# A helical minibinder against a SnoaL-like domain-containing protein

This site on a SnoaL-like domain-containing protein from Bacillales poses a problem of mixed chemistry. A small patch of leucine side chains lies on a largely helical surface, surrounded by charged and polar groups. A binder covering such a surface displaces water from both kinds of group, which is generally favorable for the hydrocarbon and costly for the rest.

Target sequence: MEEKAALLAQHQLDAYNQQNIEEFLEVYSEDVVVRHFPGDEVVYSGKDKLRERYSLLFKNNPNQHAELLSRMVKGNIVIDHEYVTGRSNGQVIKAVAMYEILDNKIQKVWFVK

Starting minibinder, 87 residues: SNEEKIRAINAEIARLQRQLPGAEAKAEPAEAKLAQVRQKVGGKKNLSGSEAKELKQAEDESDKLQVPVIKLKQLRLILRRRAKALQ

The predicted pose of the binder on its target:
Amino acid sequence: MEEKAALLAQHQLDAYNQQNIEEFLEVYSEDVVVRHFPGDEVVYSGKDKLRERYSLLFKNNPNQHAELLSRMVKGNIVIDHEYVTGRSNGQVIKAVAMYEILDNKIQKVWFVK
Amino acid sequence: SNEEKIRAINAEIARLQRQLPGAEAKAEPAEAKLAQVRQKVGGKKNLSGSEAKELKQAEDESDKLQVPVIKLKQLRLILRRRAKALQ
């Protein structure tokens, strides 16, 4: 489980860094839910919402790059600490994303506030 | 030349794409078994020792056979980027 979970998280990260929307979405479930952490606020629900959001993000930010600073893996959970640069507006983002894998897909994501 | 390098990379991508169906076919029975086991225990708060063992075994076998599939797809993604960078 842990090796598979890390590989799936890495695949979407590599696709993100190539602005490759189809490869990015390949590792997400149809019913994926993205939430904030802590709490239960839903940010996106469903793979179609991810497609809409990330297609626009990739189009508008062709030089965006998320550097993986550290990764923790426990069972089917991956926690990535990322440093994102190259946004068109010059913004730098420090992110912590948590992924839950089920059935060879990312089923849930949490972005730490 | 970059054209020769691109041709070599594309040949490797084609090789990976030819290997992928075989790897997927090897994983399919394990995935089907895992789905069957999950449906049988679906939603139970507590599993018996034998149910928990059967679920764990099905999960481990599916994971073992899926890792090669994921690695092939990941290498293909990396190679496509490398070829694009040479254009």

The binder meets the target mainly through its helix 2, which carries every edit described here. All structures and binding changes are predictions of a computational model, not experimental observations. Each mutant is made from, and compared with, the current lead, meaning the best design up to that point.

## The Asn104 loop and the target's glutamates

Q66M replaces binder Gln66, which rests against Asn104 in a target loop. The edit is predicted to be favorable for binding, and the mutant becomes the current lead. Met66 lies against the same asparagine, so the benefit may come from a less polar side chain that is easier to shield from water.

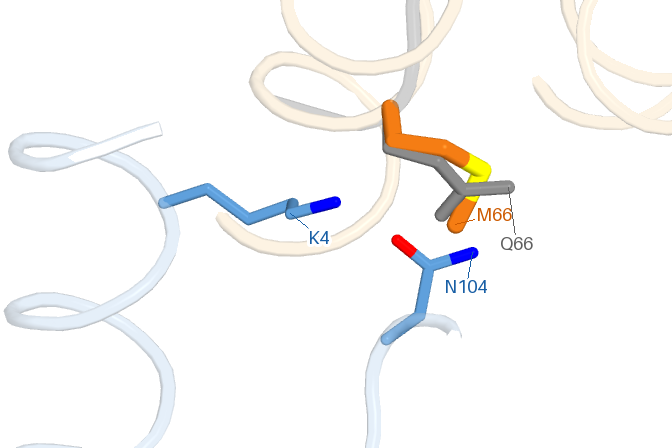
Q66M beside target Lys4 and Asn104, with the old side chain in gray, the new one in orange and target residues in blue. Throughout, dashed lines are the polar contacts of just the one model drawn; the text goes by what most predictions agree on, which may be fewer bonds.

K73M alters binder Lys73, which forms a salt bridge with target Glu26. Once it is introduced, the modelled interaction weakens sharply, and the edit is dropped. Met73 lies against target His11 and Glu26, but this neutral contact is apparently a poor substitute for a positive charge.

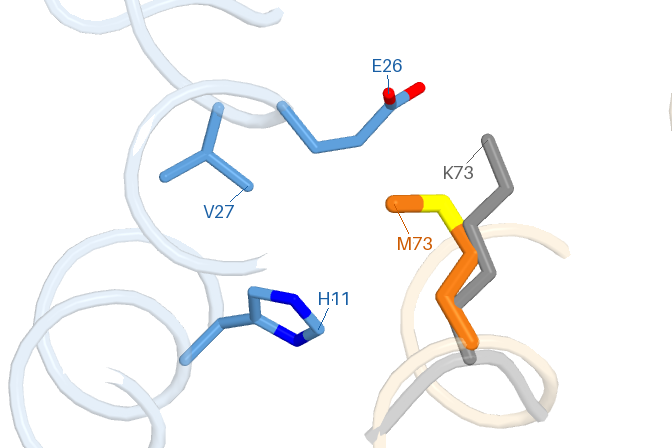
K73M with target His11, Glu26 and Val27.

K71M changes binder Lys71, which pairs with target Glu3 and leans on Leu7. It is a large loss for predicted binding, so Lys71 stays. The mutant cannot be placed reliably on the target, leaving its contacts unknown. Methionine offers a comparable nonpolar stem, which points to the missing charge as the likely cause.

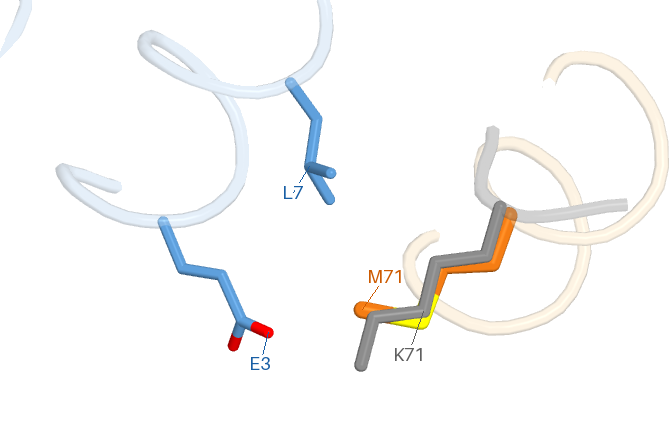
K71M laid onto the earlier design's pose, with target Glu3 and Leu7.

## The Gln18 edge and the flanks of the site

I78Q edits binder Ile78, which only grazes target Asp14 and Gln18. In this mutant, the computed interaction is essentially preserved, and the current lead is unchanged. Gln78 forms a hydrogen bond to Asp14, but at an exposed edge such a bond may do little more than replace one with water.

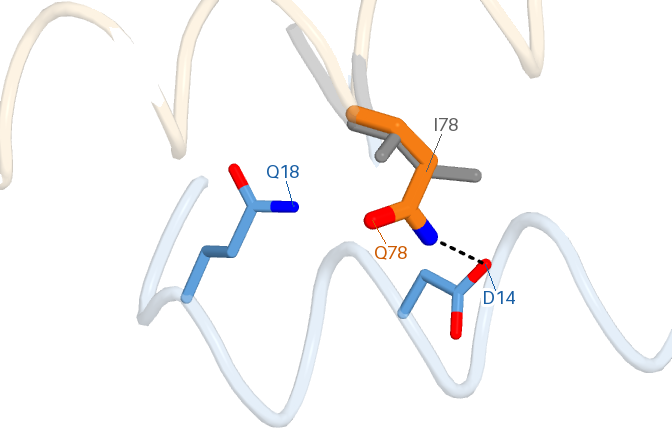
I78Q with target Asp14 and Gln18.

R81H exchanges binder Arg81, which sits against target Gln18. The mutant is predicted to be a better binder and becomes the current lead, carrying Q66M with it. His81 still contacts Gln18, while the salt bridges from binder Lys73 to target Glu26 and from binder Arg76 to target Glu23 disappear. A compact ring may suit this edge better than a long, flexible cation, although the contacts alone do not explain the gain.

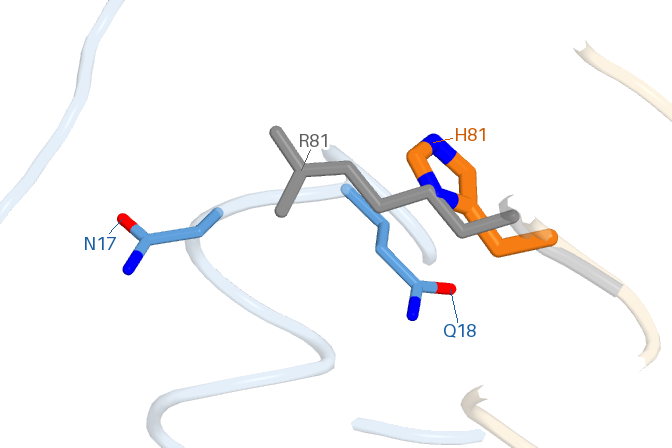
R81H with target Asn17 and Gln18.

K73M is now made in a background where binder Lys73 merely brushes target His11. The predicted change in binding is a large decrease, and lysine is retained. Met73 makes only glancing contact with target His11 and Glu26. Since there is no salt bridge to break here, the lysine may contribute through longer-range attraction to the acidic surface.

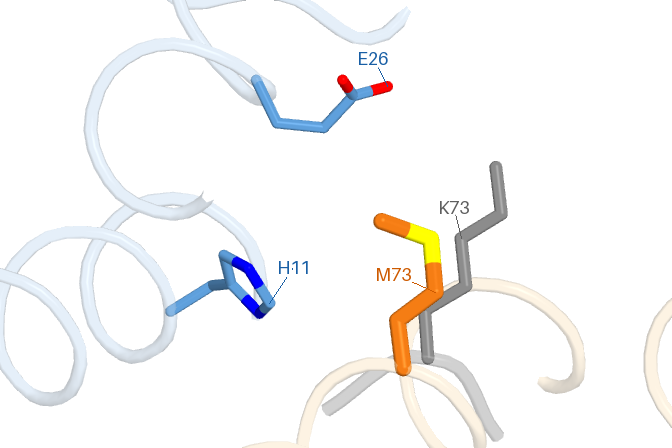
K73M with target His11 and Glu26.

K71L puts a branched hydrocarbon in place of binder Lys71, the partner of target Glu3 and Leu7. The edit is computed to be strongly unfavorable and is set aside. No dependable bound arrangement emerges. Leucine could in principle suit Leu7, but it cannot pair with Glu3, which again implicates the charge.

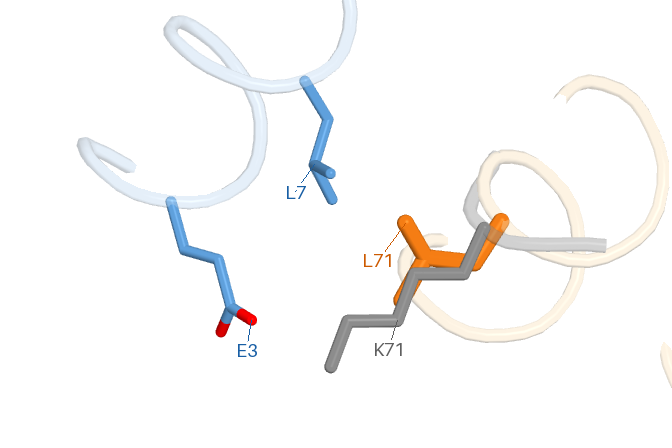
K71L laid onto the earlier design's pose, with target Glu3 and Leu7.

M66I replaces binder Met66, which contacts target Asn104. Once it is introduced, the predicted interaction persists almost unaltered, and Met66 is kept. Ile66 rests on target Lys4 instead. Elsewhere, binder Lys73 regains its salt bridge with target Glu26, and binder Asp63 loses its packing against target Met1. These shifts may offset one another, and position 66 appears to accept either nonpolar side chain.

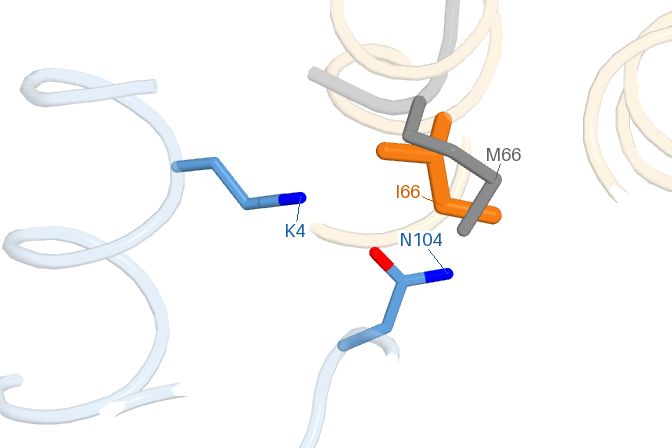
M66I with target Lys4 and Asn104.

## The surface around His11 and the target's N terminus

L77N changes binder Leu77, which nestles among target His11, Asp14, Ala15, Gln18 and Glu23. It is a heavy loss for modelled binding and is not carried forward. Asn77 hydrogen-bonds to Gln18 and touches Glu23, but gives up the other contacts. Although most of these target residues are polar, their carbon atoms probably form a seat that leucine fills better than a small amide.

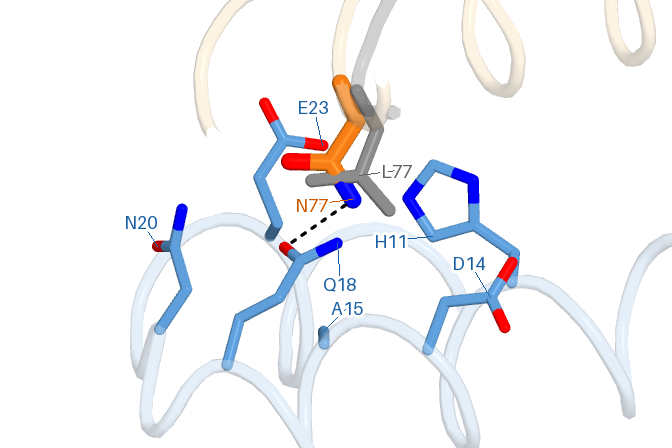
L77N with target His11, Asp14, Ala15, Gln18, Asn20 and Glu23.

K73E reverses the charge of binder Lys73, which is in marginal contact with target His11. In this mutant, the predicted interaction is greatly weakened, so the current lead stands. Glu73 grazes His11 just as lightly, and direct contacts do not account for the difference. Repulsion from nearby target carboxylates, such as Glu26, is a plausible contributor.

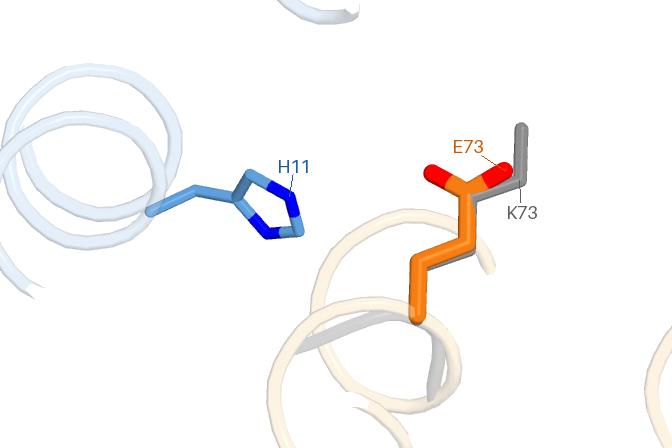
K73E with target His11.

D63Y replaces binder Asp63, which lies against target Met1, hydrogen-bonds to its backbone and forms a salt bridge with target Lys4. The mutant is expected to be a far worse binder and is discarded. Its position on the target is uncertain. A bulky, neutral ring presumably cannot reproduce the short carboxylate's interactions at the start of the target helix.

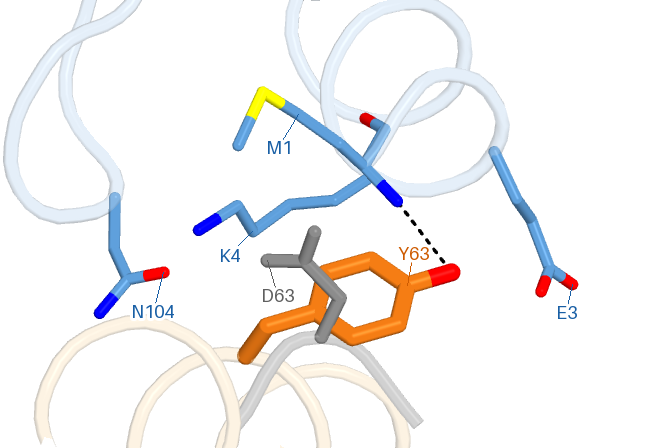
D63Y with target Met1, Glu3, Lys4 and Asn104.

L77F enlarges binder Leu77 within its seat of target His11, Asp14, Ala15, Gln18 and Glu23. Computed binding shows a steep decrease, and leucine remains. Phe77 keeps all those neighbors and reaches target Asn20, while binder His81 gains a hydrogen bond to Gln18. The contacts therefore do not explain the loss. Taken with L77N, it suggests that size and shape matter here as well as hydrophobicity.

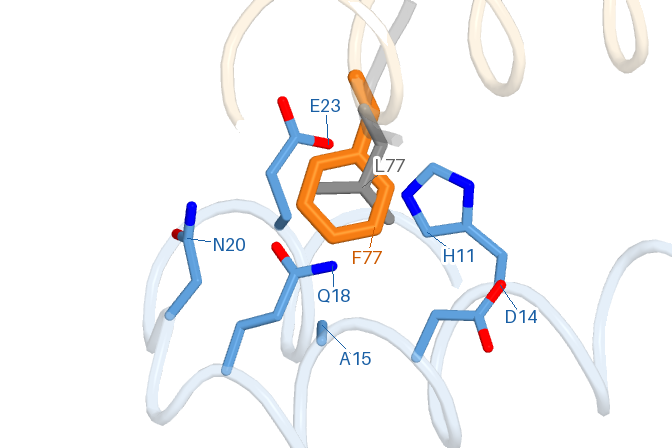
L77F with target His11, Asp14, Ala15, Gln18, Asn20 and Glu23.

D63R puts a long cation in place of binder Asp63, which engages target Met1 and Lys4. The edit is predicted to be highly unfavorable for binding and is rejected. The modelled complex is too uncertain to assign contacts. Like tyrosine, arginine removes the carboxylate and adds bulk, and it may also repel Lys4.

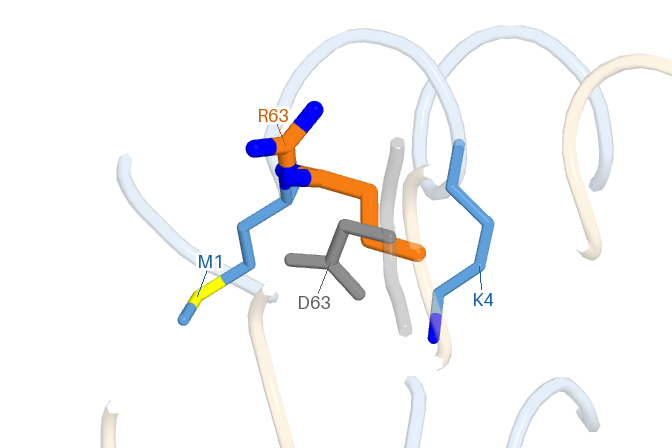
D63R with target Met1 and Lys4.

K71Y substitutes an aromatic ring for binder Lys71, which spans target Glu3 and Leu7. Once it is introduced, the computed interaction weakens severely, and the current lead is retained. The mutant has no trustworthy placement. Flexible, branched and aromatic neutral side chains all fare poorly here, consistent with a need for the salt bridge to Glu3.

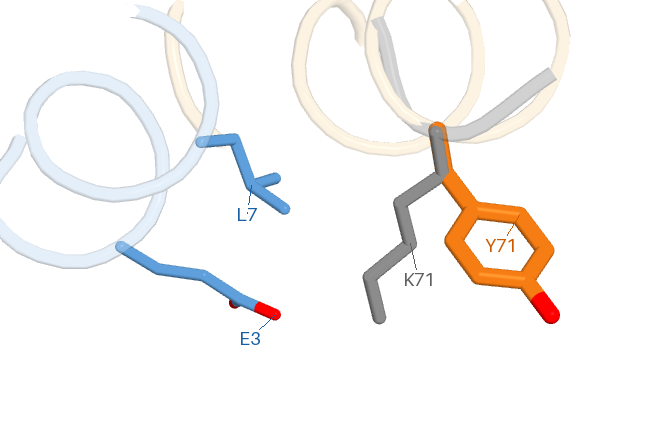
K71Y laid onto the earlier design's pose, with target Glu3 and Leu7.

## The middle of binder helix 2

P68K changes binder Pro68, which has no consistent contact with the target. It is a gain for predicted binding and joins Q66M and R81H in the current lead. Lys68 has no stable target partner either, so the effect is probably indirect. Proline lacks the backbone NH used in helical hydrogen bonds, and replacing it may steady the segment bearing binder Val67, Ile70 and Lys71. The added positive charge could also help near an acidic target surface.

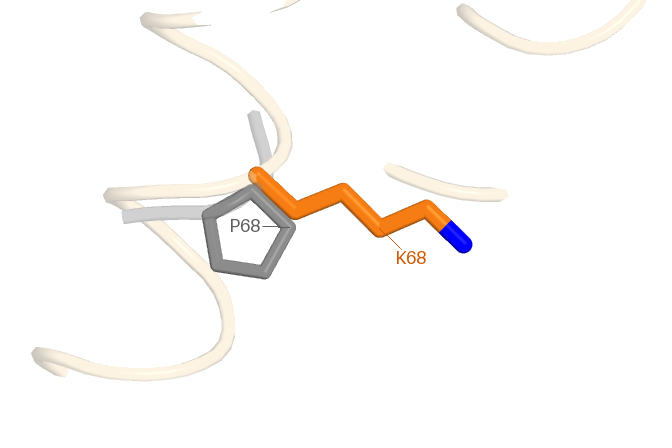
P68K on the binder, with no target residue close enough to be drawn.

K73M is made on this new lead, where binder Lys73 lightly touches target His11 and Glu26. In this mutant, the modelled interaction is weakened, and the edit is not kept. Met73 settles against both residues, and binder Arg76 recovers its salt bridge with target Glu23. The penalty is smaller than in the earlier backgrounds, but these contacts still seem not to repay the lost charge.

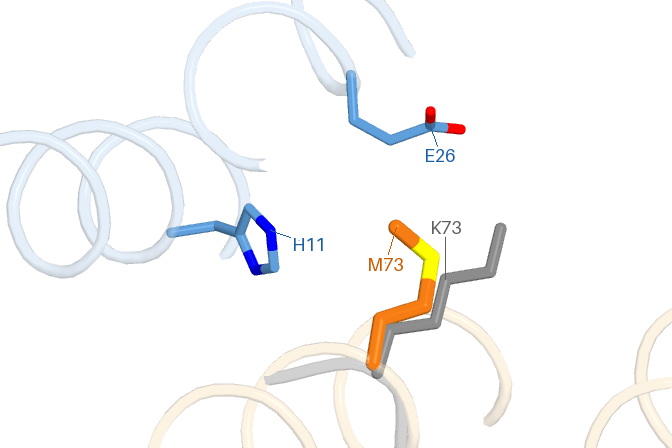
K73M with target His11 and Glu26.

V67I adds a carbon to binder Val67, which sits against target Glu3, Lys4 and Leu7. The prediction is a roughly neutral change, so valine stays. Ile67 contacts the same residues, suggesting that there is room for the extra carbon but little further surface for it to cover.

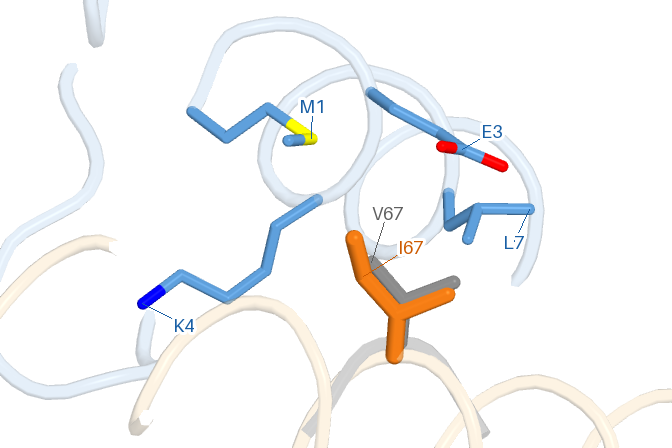
V67I with target Met1, Glu3, Lys4 and Leu7.

Q74Y replaces binder Gln74, which hydrogen-bonds to target Asp14. The predicted effect on binding is a decrease, and glutamine is kept. Tyr74 also bonds to Asp14 and lies across target Gln10, His11 and Asp14, while binder Ile78 moves into contact with Asp14. However, binder Val67 loses its packing against target Leu7, as does binder Leu77 against target Asp14 and Ala15. The ring may gain its own contacts by displacing those of its neighbors.

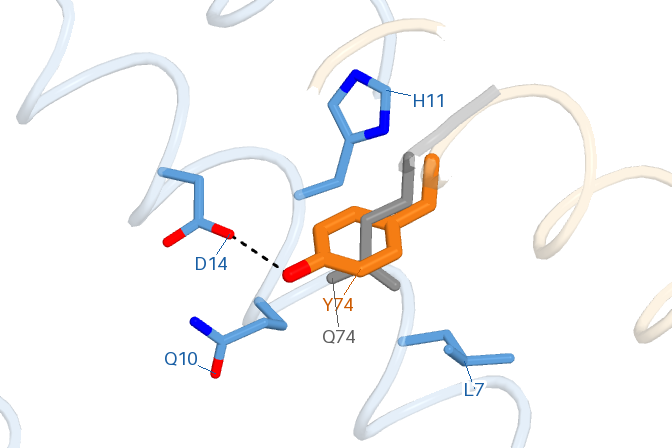
Q74Y with target Leu7, Gln10, His11 and Asp14.

## The interface as a whole

The best design overall combines Q66M, R81H and P68K. It is predicted to bind far better than the starting design, and its interface is modelled with confidence.

Final sequence: SNEEKIRAINAEIARLQRQLPGAEAKAEPAEAKLAQVRQKVGGKKNLSGSEAKELKQAEDESDKLMVKVIKLKQLRLILRHRAKALQ

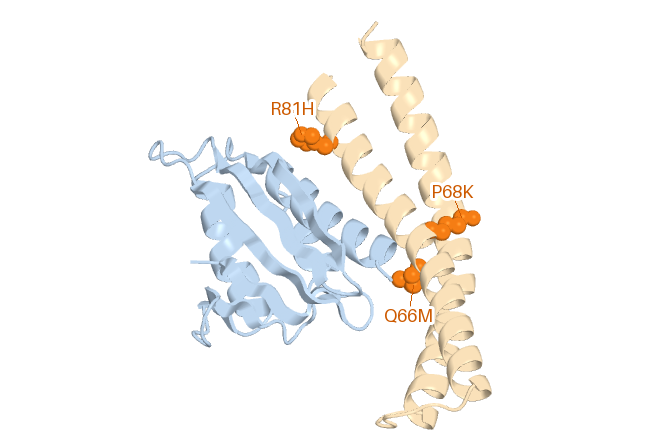
The whole final complex, with the target in pale blue, the binder in pale orange and side chains that differ from the start as orange spheres.

The predictions favor a binder helix with a stripe of moderately sized nonpolar side chains, bordered by matched charges. On the binder, valine or isoleucine at position 67 covers target Glu3, Lys4 and Leu7. Leucine at 77 suits the surface around target Ala15 much better than asparagine or phenylalanine, and position 66 takes methionine or isoleucine. Binder Ile70 rests on target Lys4, Leu7 and Leu8, and binder Glu31 in helix 1 hydrogen-bonds to target Asn104, although no edit tests either.

Among the binder's polar positions, the predictions favor aspartate at 63 for target Met1 and Lys4, lysine at 71 for target Glu3, and lysine at 73 near target Glu26, even without a persistent salt bridge. They also prefer glutamine to tyrosine at 74, histidine to arginine at 81, and lysine to a mid-helix proline at 68.

The changes to avoid, by these predictions, are removing or reversing the charges at 63 and 73, neutralizing 71, and placing large aromatic rings at 74 or 77. An added hydrogen bond or a broader contact does not by itself improve predicted binding to this target, particularly when it costs an existing charge or disturbs neighboring packing.